User: A methionine with a glutamate next door marks the site on this target, a bacterial VapC family toxin from a type II toxin-antitoxin system.

Target: MEKVLIDSDILIYIGNNDRSIIELVKKLEERNQLSISIITEMEMLVGCRNKQEFQKLDKFLRRFNVVALNEYISEIAKDLVKKYYLSHGLEIPDALIASTAIHWKIPLLTKNKKDFKFIQNLELIEF

Starting minibinder: MDDSEEDFVELLRSDGPFPPRFVRKARKRLRELEENGEDSPEAREKLLKRFRQQANNYRAFLRRL

Folding the sequences together gives this model.
């Protein structure tokens, strides 16, 4: 089964029942396993204010396949930072998310295309 | 350090804690305004409203869980 890597802003829209995003994600789920980077998981969790929010969010995130880092992803992320930090301000969390998508050849679903669109070999889902 | 950037971040946080991700992105967008010569009080207010709305959406999302 193919996979789609979902960015944190999309997760927020899903949880808020945004009609167009829900329809898009339902269509993607017909042929794709919905996935998130472990970086996205961690970034979502550190936004919580207390244990109750943490536990509820953790439960919500279990719906998604979490893609871990490995040594190859780390090397790709380092190369992306070397290539795009000075020219485009590529930040380390985004480099790790992008390198995850590149390594496994998984398209990225994000509303924040500006921070990713310049990266070679990264496929963004158009919508 | 640029005091106007820290003033902007303080304004973002006036409604309560902001997830580190949103702070990071807000700083990046502010620096882009400065680099492009588009930094004005109007542009900063628009950016502030945008990131406050994103934080409000995140807080609403957490409440719905």
């Amino acid at each position: 089964m193919e996979k789609v890597l979902i960015d944190s802003d999309i997760l927020i829209y899903i949880g808020n029942n945004d009609r167009s995003i829900i329809e898009l994600v339902k269509k993607l789920e017909e042929r794709n396993q919905l996935s998130i980077s472990i970086i996205t998981e961690m970034e979502m969790l550190v936004g919580c204010r207390n244990k109750q929010e943490f536990q509820k969010l953790d439960k919500f995130l279990r719906r998604f396949n979490v893609v871990a880092l490995n040594e190859y992803i780390s090397e790709i992320a380092k190369d992306l930072v070397k290539k795009y930090y000075l020219s485009h301000g590529l930040e380390i969390p985004d480099a790790l998310i992008a390198s995850t998508a590149i390594h496994w050849k998984i398209p990225l679903l994000t509303k924040n295309k500006k921070d990713f669109k310049f990266i070679q070999n990264l496929e963004l889902i158009e919508f | 350090m640029d005091d106007s950037e820290e003033d902007f971040v303080e304004l973002l946080r006036s409604d309560g804690p902001f997830p580190p991700r949103f702070v990071r992105k807000a700083r990046k967008r502010l620096r882009e305004l400065e680099e492009n010569g588009e930094d004005s009080p109007e542009a900063r207010e628009k950016l502030l409203k945008r990131f406050r709305q994103q934080a409000n959406n995140y807080r609403a999302f957490l409440r719905r869980l």

How do they meet?

Expert: The structures and binding outcomes here are all computed, not measured. The binder's third helix covers the target's M44, I12 and L57, while its second helix faces the acidic E43, E91, D94 and D115.

User: Each trial changes binder residues in the current lead, initially the starting design. With F61→W and L65→F, would binding suffer?

Expert: Yes, predicted binding suffers greatly. Tryptophan in the third helix loses F61's contacts with the target's I12, M44 and N16, and the terminal phenylalanine gives up L57 and F60. The larger side chains may fit poorly.

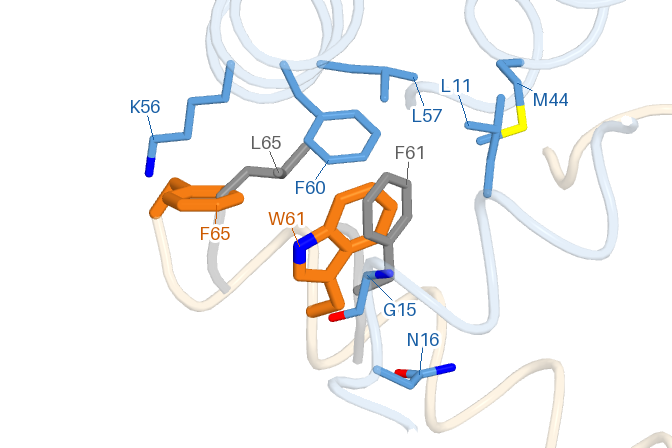
F61→W and L65→F near target G15, M44, K56 and F60, with old side chains gray, new ones orange and target residues blue. Here and below, any dashes link polar atoms that lie close in one sampled model; the text counts only contacts that most of the models share.

User: Is K28→R enhancing, neutral or detrimental?

Expert: Detrimental, as modelled. This second-helix lysine hydrogen-bonds to the target's G89 backbone and pairs with D115. Arginine keeps the charge but only grazes H88 and G89, and binder K25 loses its salt bridges too.

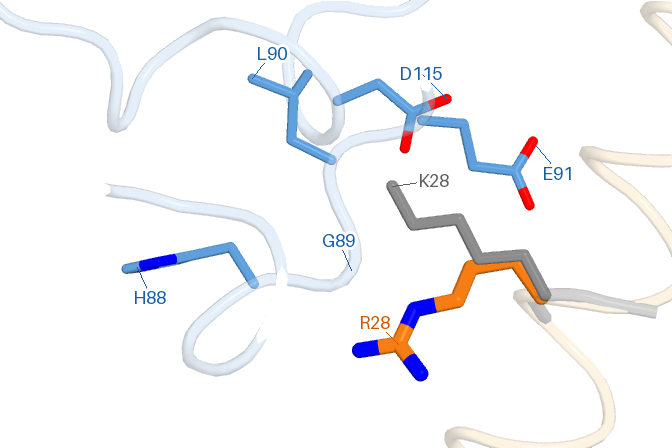
K28→R beside target H88, G89 and D115.

User: Is F61→M expected to increase affinity?

Expert: Yes, an increase is expected, and this becomes the current lead. Methionine lets go of the target's L57 and F60 but keeps I12, G15, M44 and the backbone bond to N16. A flexible hydrophobic chain probably fits here more comfortably than a ring.

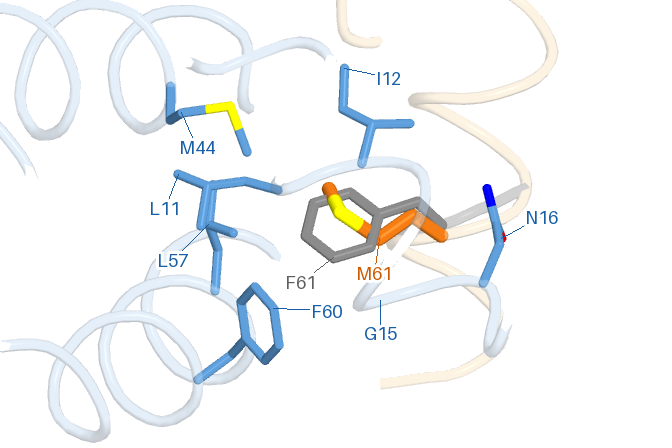
F61→M among target I12, G15 and M44.

User: Would R59→Y with A60→Q hurt binding?

Expert: No, predicted binding improves, and both carry forward. In the third helix, R59 has no stable partner, whereas tyrosine bonds to the target's G47 backbone and rests against R49. Glutamine leans on N16, which alanine hardly reaches. Either change could be responsible.

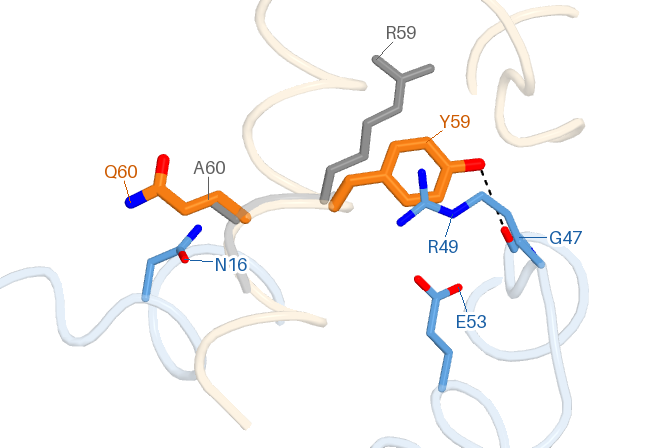
R59→Y and A60→Q near target N16, G47 and R49.

User: How would you classify L62→V?

Expert: Neutral in the predictions, so leucine stays. The shorter valine keeps the target's E53 and K56 but loses C48 and L57. Binder Y58 picks up L57, perhaps compensating.

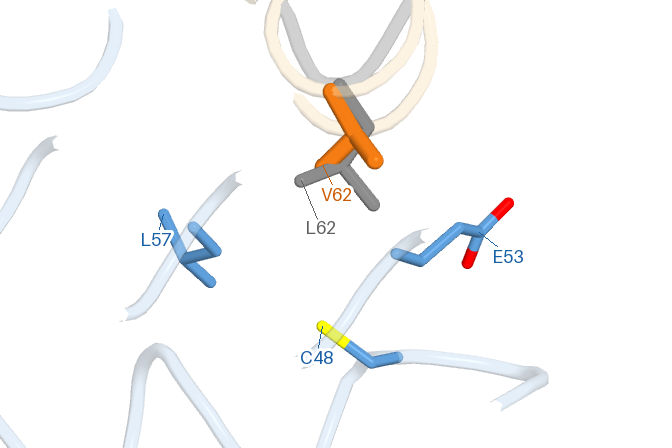
L62→V facing target C48, E53 and L57.

User: Should M61→R with L65→E raise affinity?

Expert: No, a large decrease is expected, and the binder cannot be placed with confidence. Both changes put charge where hydrophobic side chains cover the target's I12, M44, L57 and F60, a likely cause.

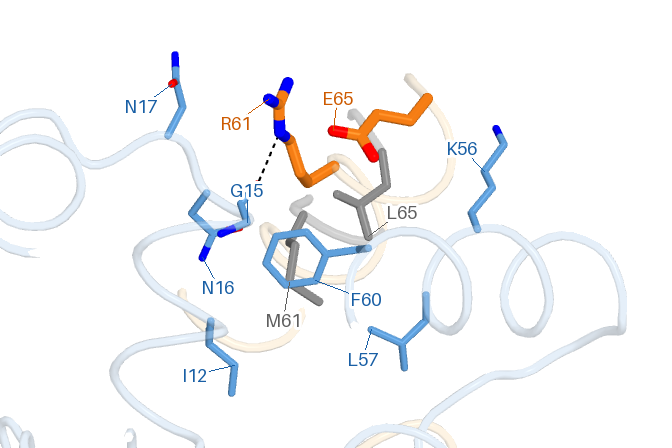
M61→R and L65→E near target I12, L57 and F60.

User: Does binding suffer with N57→S and L62→W?

Expert: Yes, severely, the predictions say. Serine keeps the backbone bond to the target's N16, and tryptophan keeps leucine's partners. However, binder Y58 and Y59 lose their bonds to the C48 and G47 backbone, so the bulky ring may be shifting the helix.

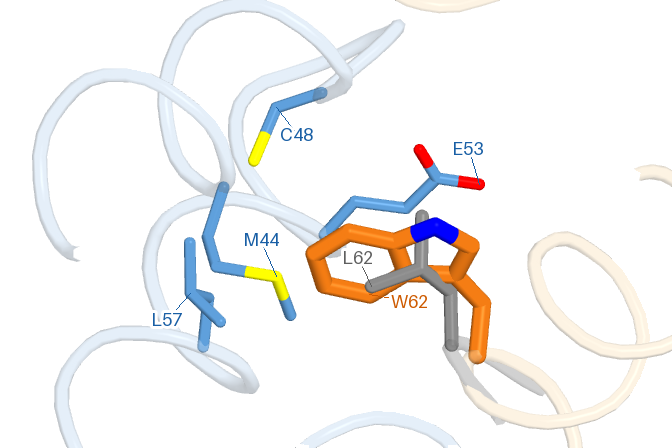
L62→W beside target M44, C48, E53 and L57.

User: Where do R21→F and R63→N fall?

Expert: They are computed as neutral and are not kept. In the second helix, phenylalanine gives up arginine's salt bridges to the target's D7 and E43 but still lies against S8 and E43. Asparagine gains a backbone bond to K56, which R63 only brushes. Those salt bridges look dispensable.

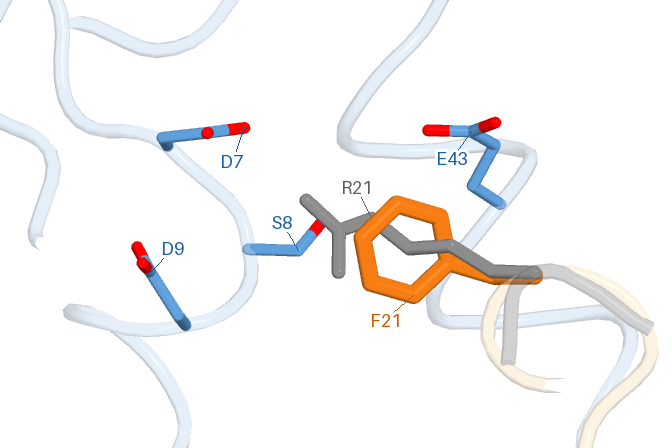
R21→F near target D7, S8 and E43.

User: Is a gain expected from M61→F with L62→M?

Expert: No, a decrease is expected. Phenylalanine regains the target's L57 and F60, but methionine at 62 holds only E53, and binder Y58 slips off M44. This fits the earlier preference for M61, though both changes may contribute.

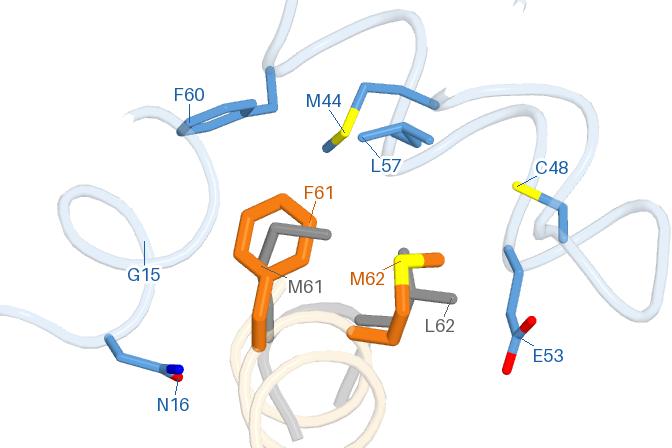
M61→F and L62→M near target M44, E53, L57 and F60.

User: Would K25→H with Y59→E weaken binding?

Expert: Yes, predicted binding falls sharply. Histidine in the second helix loses lysine's salt bridges to the target's D94 and D115. Glutamate pairs with R49 but forfeits tyrosine's bond to G47. The new charge pair apparently cannot cover the losses.

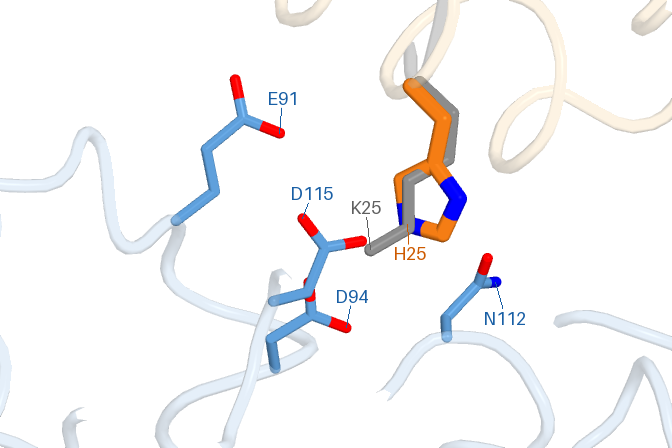
K25→H near target D94, N112 and D115.

User: Are R21→Q and K25→I enhancing, neutral or detrimental?

Expert: Neutral, as modelled, so the current lead stands. Glutamine trades arginine's salt bridges for a bond to the target's E43 backbone and keeps S8. Isoleucine scarcely reaches N112 and D115. Losing K25's salt bridges is therefore tolerable, at least in this pairing.

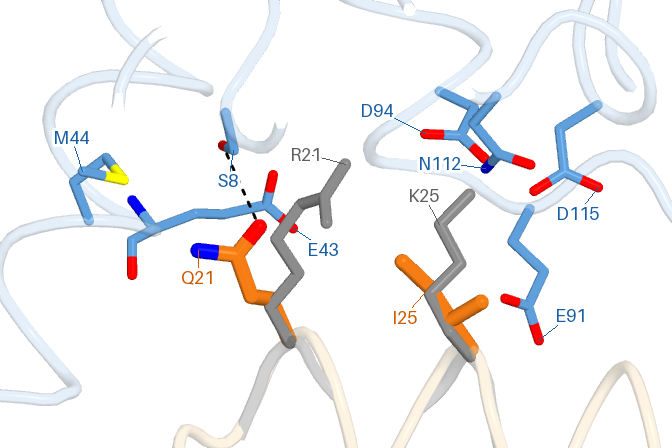
R21→Q and K25→I near target S8, E43, D94 and D115.

User: Should V9→I increase affinity?

Expert: No change is expected, and valine stays. This position lies in the binder's first helix, where neither side chain has a lasting target contact.

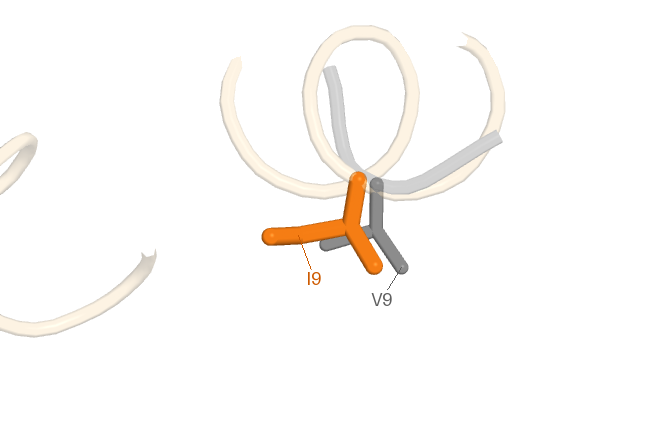
V9→I, with no target residue close enough to draw.

User: If E32→A and Y58→H are made, does binding suffer?

Expert: Yes, it is predicted to weaken. Alanine removes the second helix's salt bridge to the target's K114, along with an unfavorable approach to D115. Tyrosine covers I12, M44 and G47 and bonds to the M44 and C48 backbone, while histidine keeps only I12. That lost coverage is a plausible cause, though not isolated.

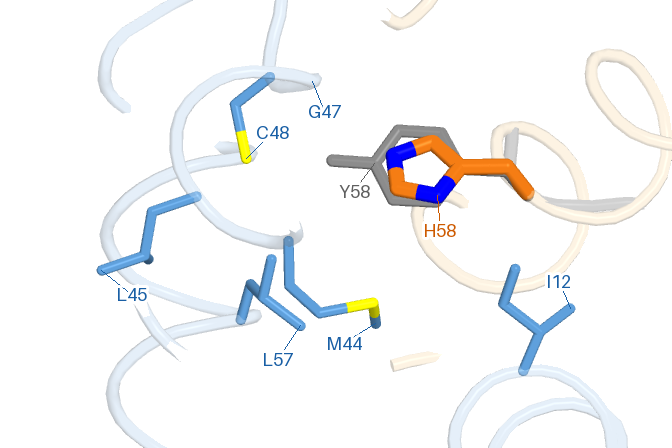
Y58→H near target I12, M44, G47 and C48.

User: How do R21→M and R63→K classify?

Expert: Enhancing, by prediction, and both join the current lead. Methionine drops the salt bridges, stays against the target's S8 and E43, and reaches M44, which the phenylalanine and glutamine variants do not. Lysine gains a backbone bond to K56, but so does asparagine in a neutral trial. That points toward the added hydrophobic contact without proving it.

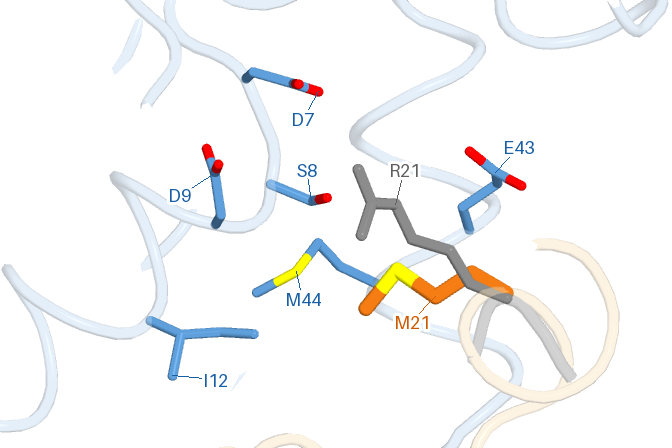
R21→M beside target S8, E43 and M44.

User: Are F22→Y and Q54→K expected to add affinity?

Expert: No change is expected, so neither is kept. Tyrosine in the second helix retains the target's I12 and adds a hydrogen bond to D9. Lysine in the third pairs with D9, where glutamine has no steady partner. Binder R29 and K63 lose their bonds to N112 and K56, possibly cancelling the gains.

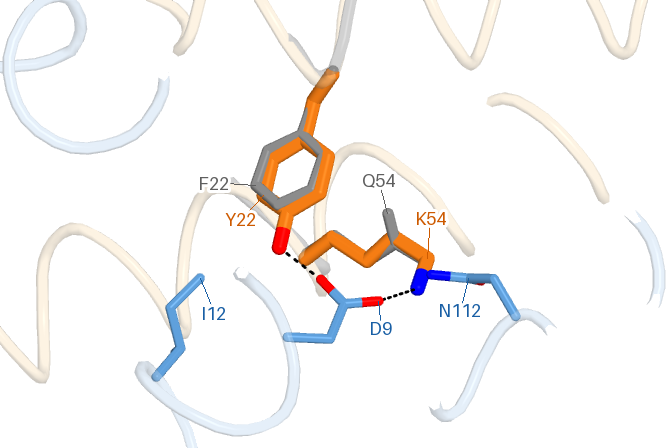
F22→Y and Q54→K near target D9 and I12.

User: Would K28→R with K63→V cost any binding?

Expert: No, predicted binding holds steady, and the current lead is unchanged. This time arginine keeps the target's G89, E91 and D115 and adds H88 and D94, so its fit seems to depend on its surroundings. Valine preserves the K56 bond, which uses the binder's backbone.

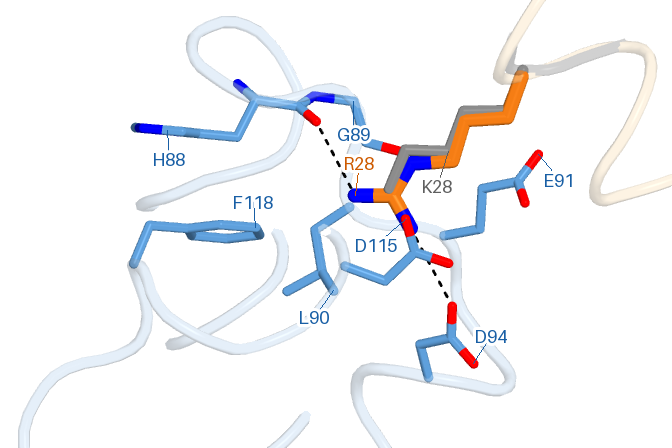
K28→R among target H88, G89, D94 and D115.

User: What class of effect do K25→Y and Y58→S have?

Expert: Strongly detrimental, as computed, with no reliable bound arrangement. Tyrosine removes the charge facing the target's D94 and D115, and serine is probably too small to cover I12, M44 and G47. Since isoleucine is tolerated at 25, suspicion falls more on Y58→S.

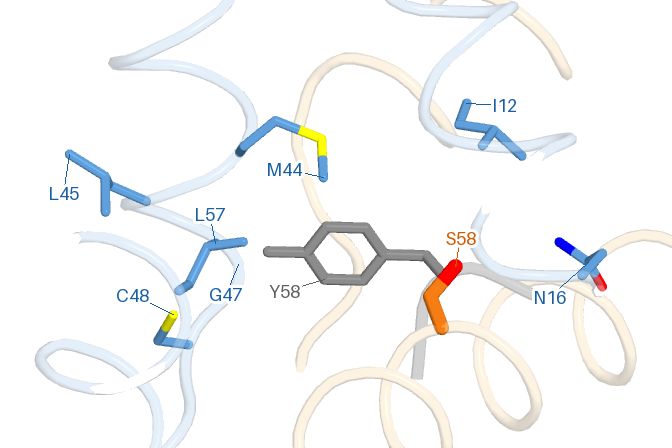
Y58→S near target I12, M44 and G47.

User: Which design is best overall?

Expert: The one carrying R21→M, R59→Y, A60→Q, F61→M and R63→K. It has a confidently modelled interface and is predicted to bind far better than the start.

Final design: MDDSEEDFVELLRSDGPFPPMFVRKARKRLRELEENGEDSPEAREKLLKRFRQQANNYYQMLKRL

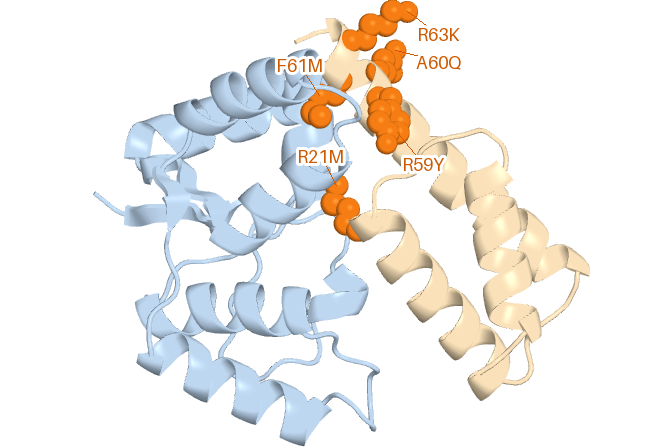
The final complex, with the target pale blue, the binder pale orange and the changed side chains as orange spheres.

User: What does this target want from a binder?

Expert: The predictions favor hydrophobic cover around the target's I12 and M44, from a tyrosine at binder position 58 and flexible methionines at 61 and probably 21. Leucines at 62 and 65 extend that cover toward L57, though valine also serves at 62. Tyrosine at 59 appears to suit the G47 backbone and R49.

Across the acidic patch, the best design keeps positive side chains at 24, 25, 28 and 29, although K25 can be replaced and R24 and R29 are untested. Extra salt bridges do not guarantee a predicted gain.

Judging mostly from paired changes, the predictions disfavor rings at 61, tryptophan at 62, charge at 61 and 65, and smaller side chains at 58.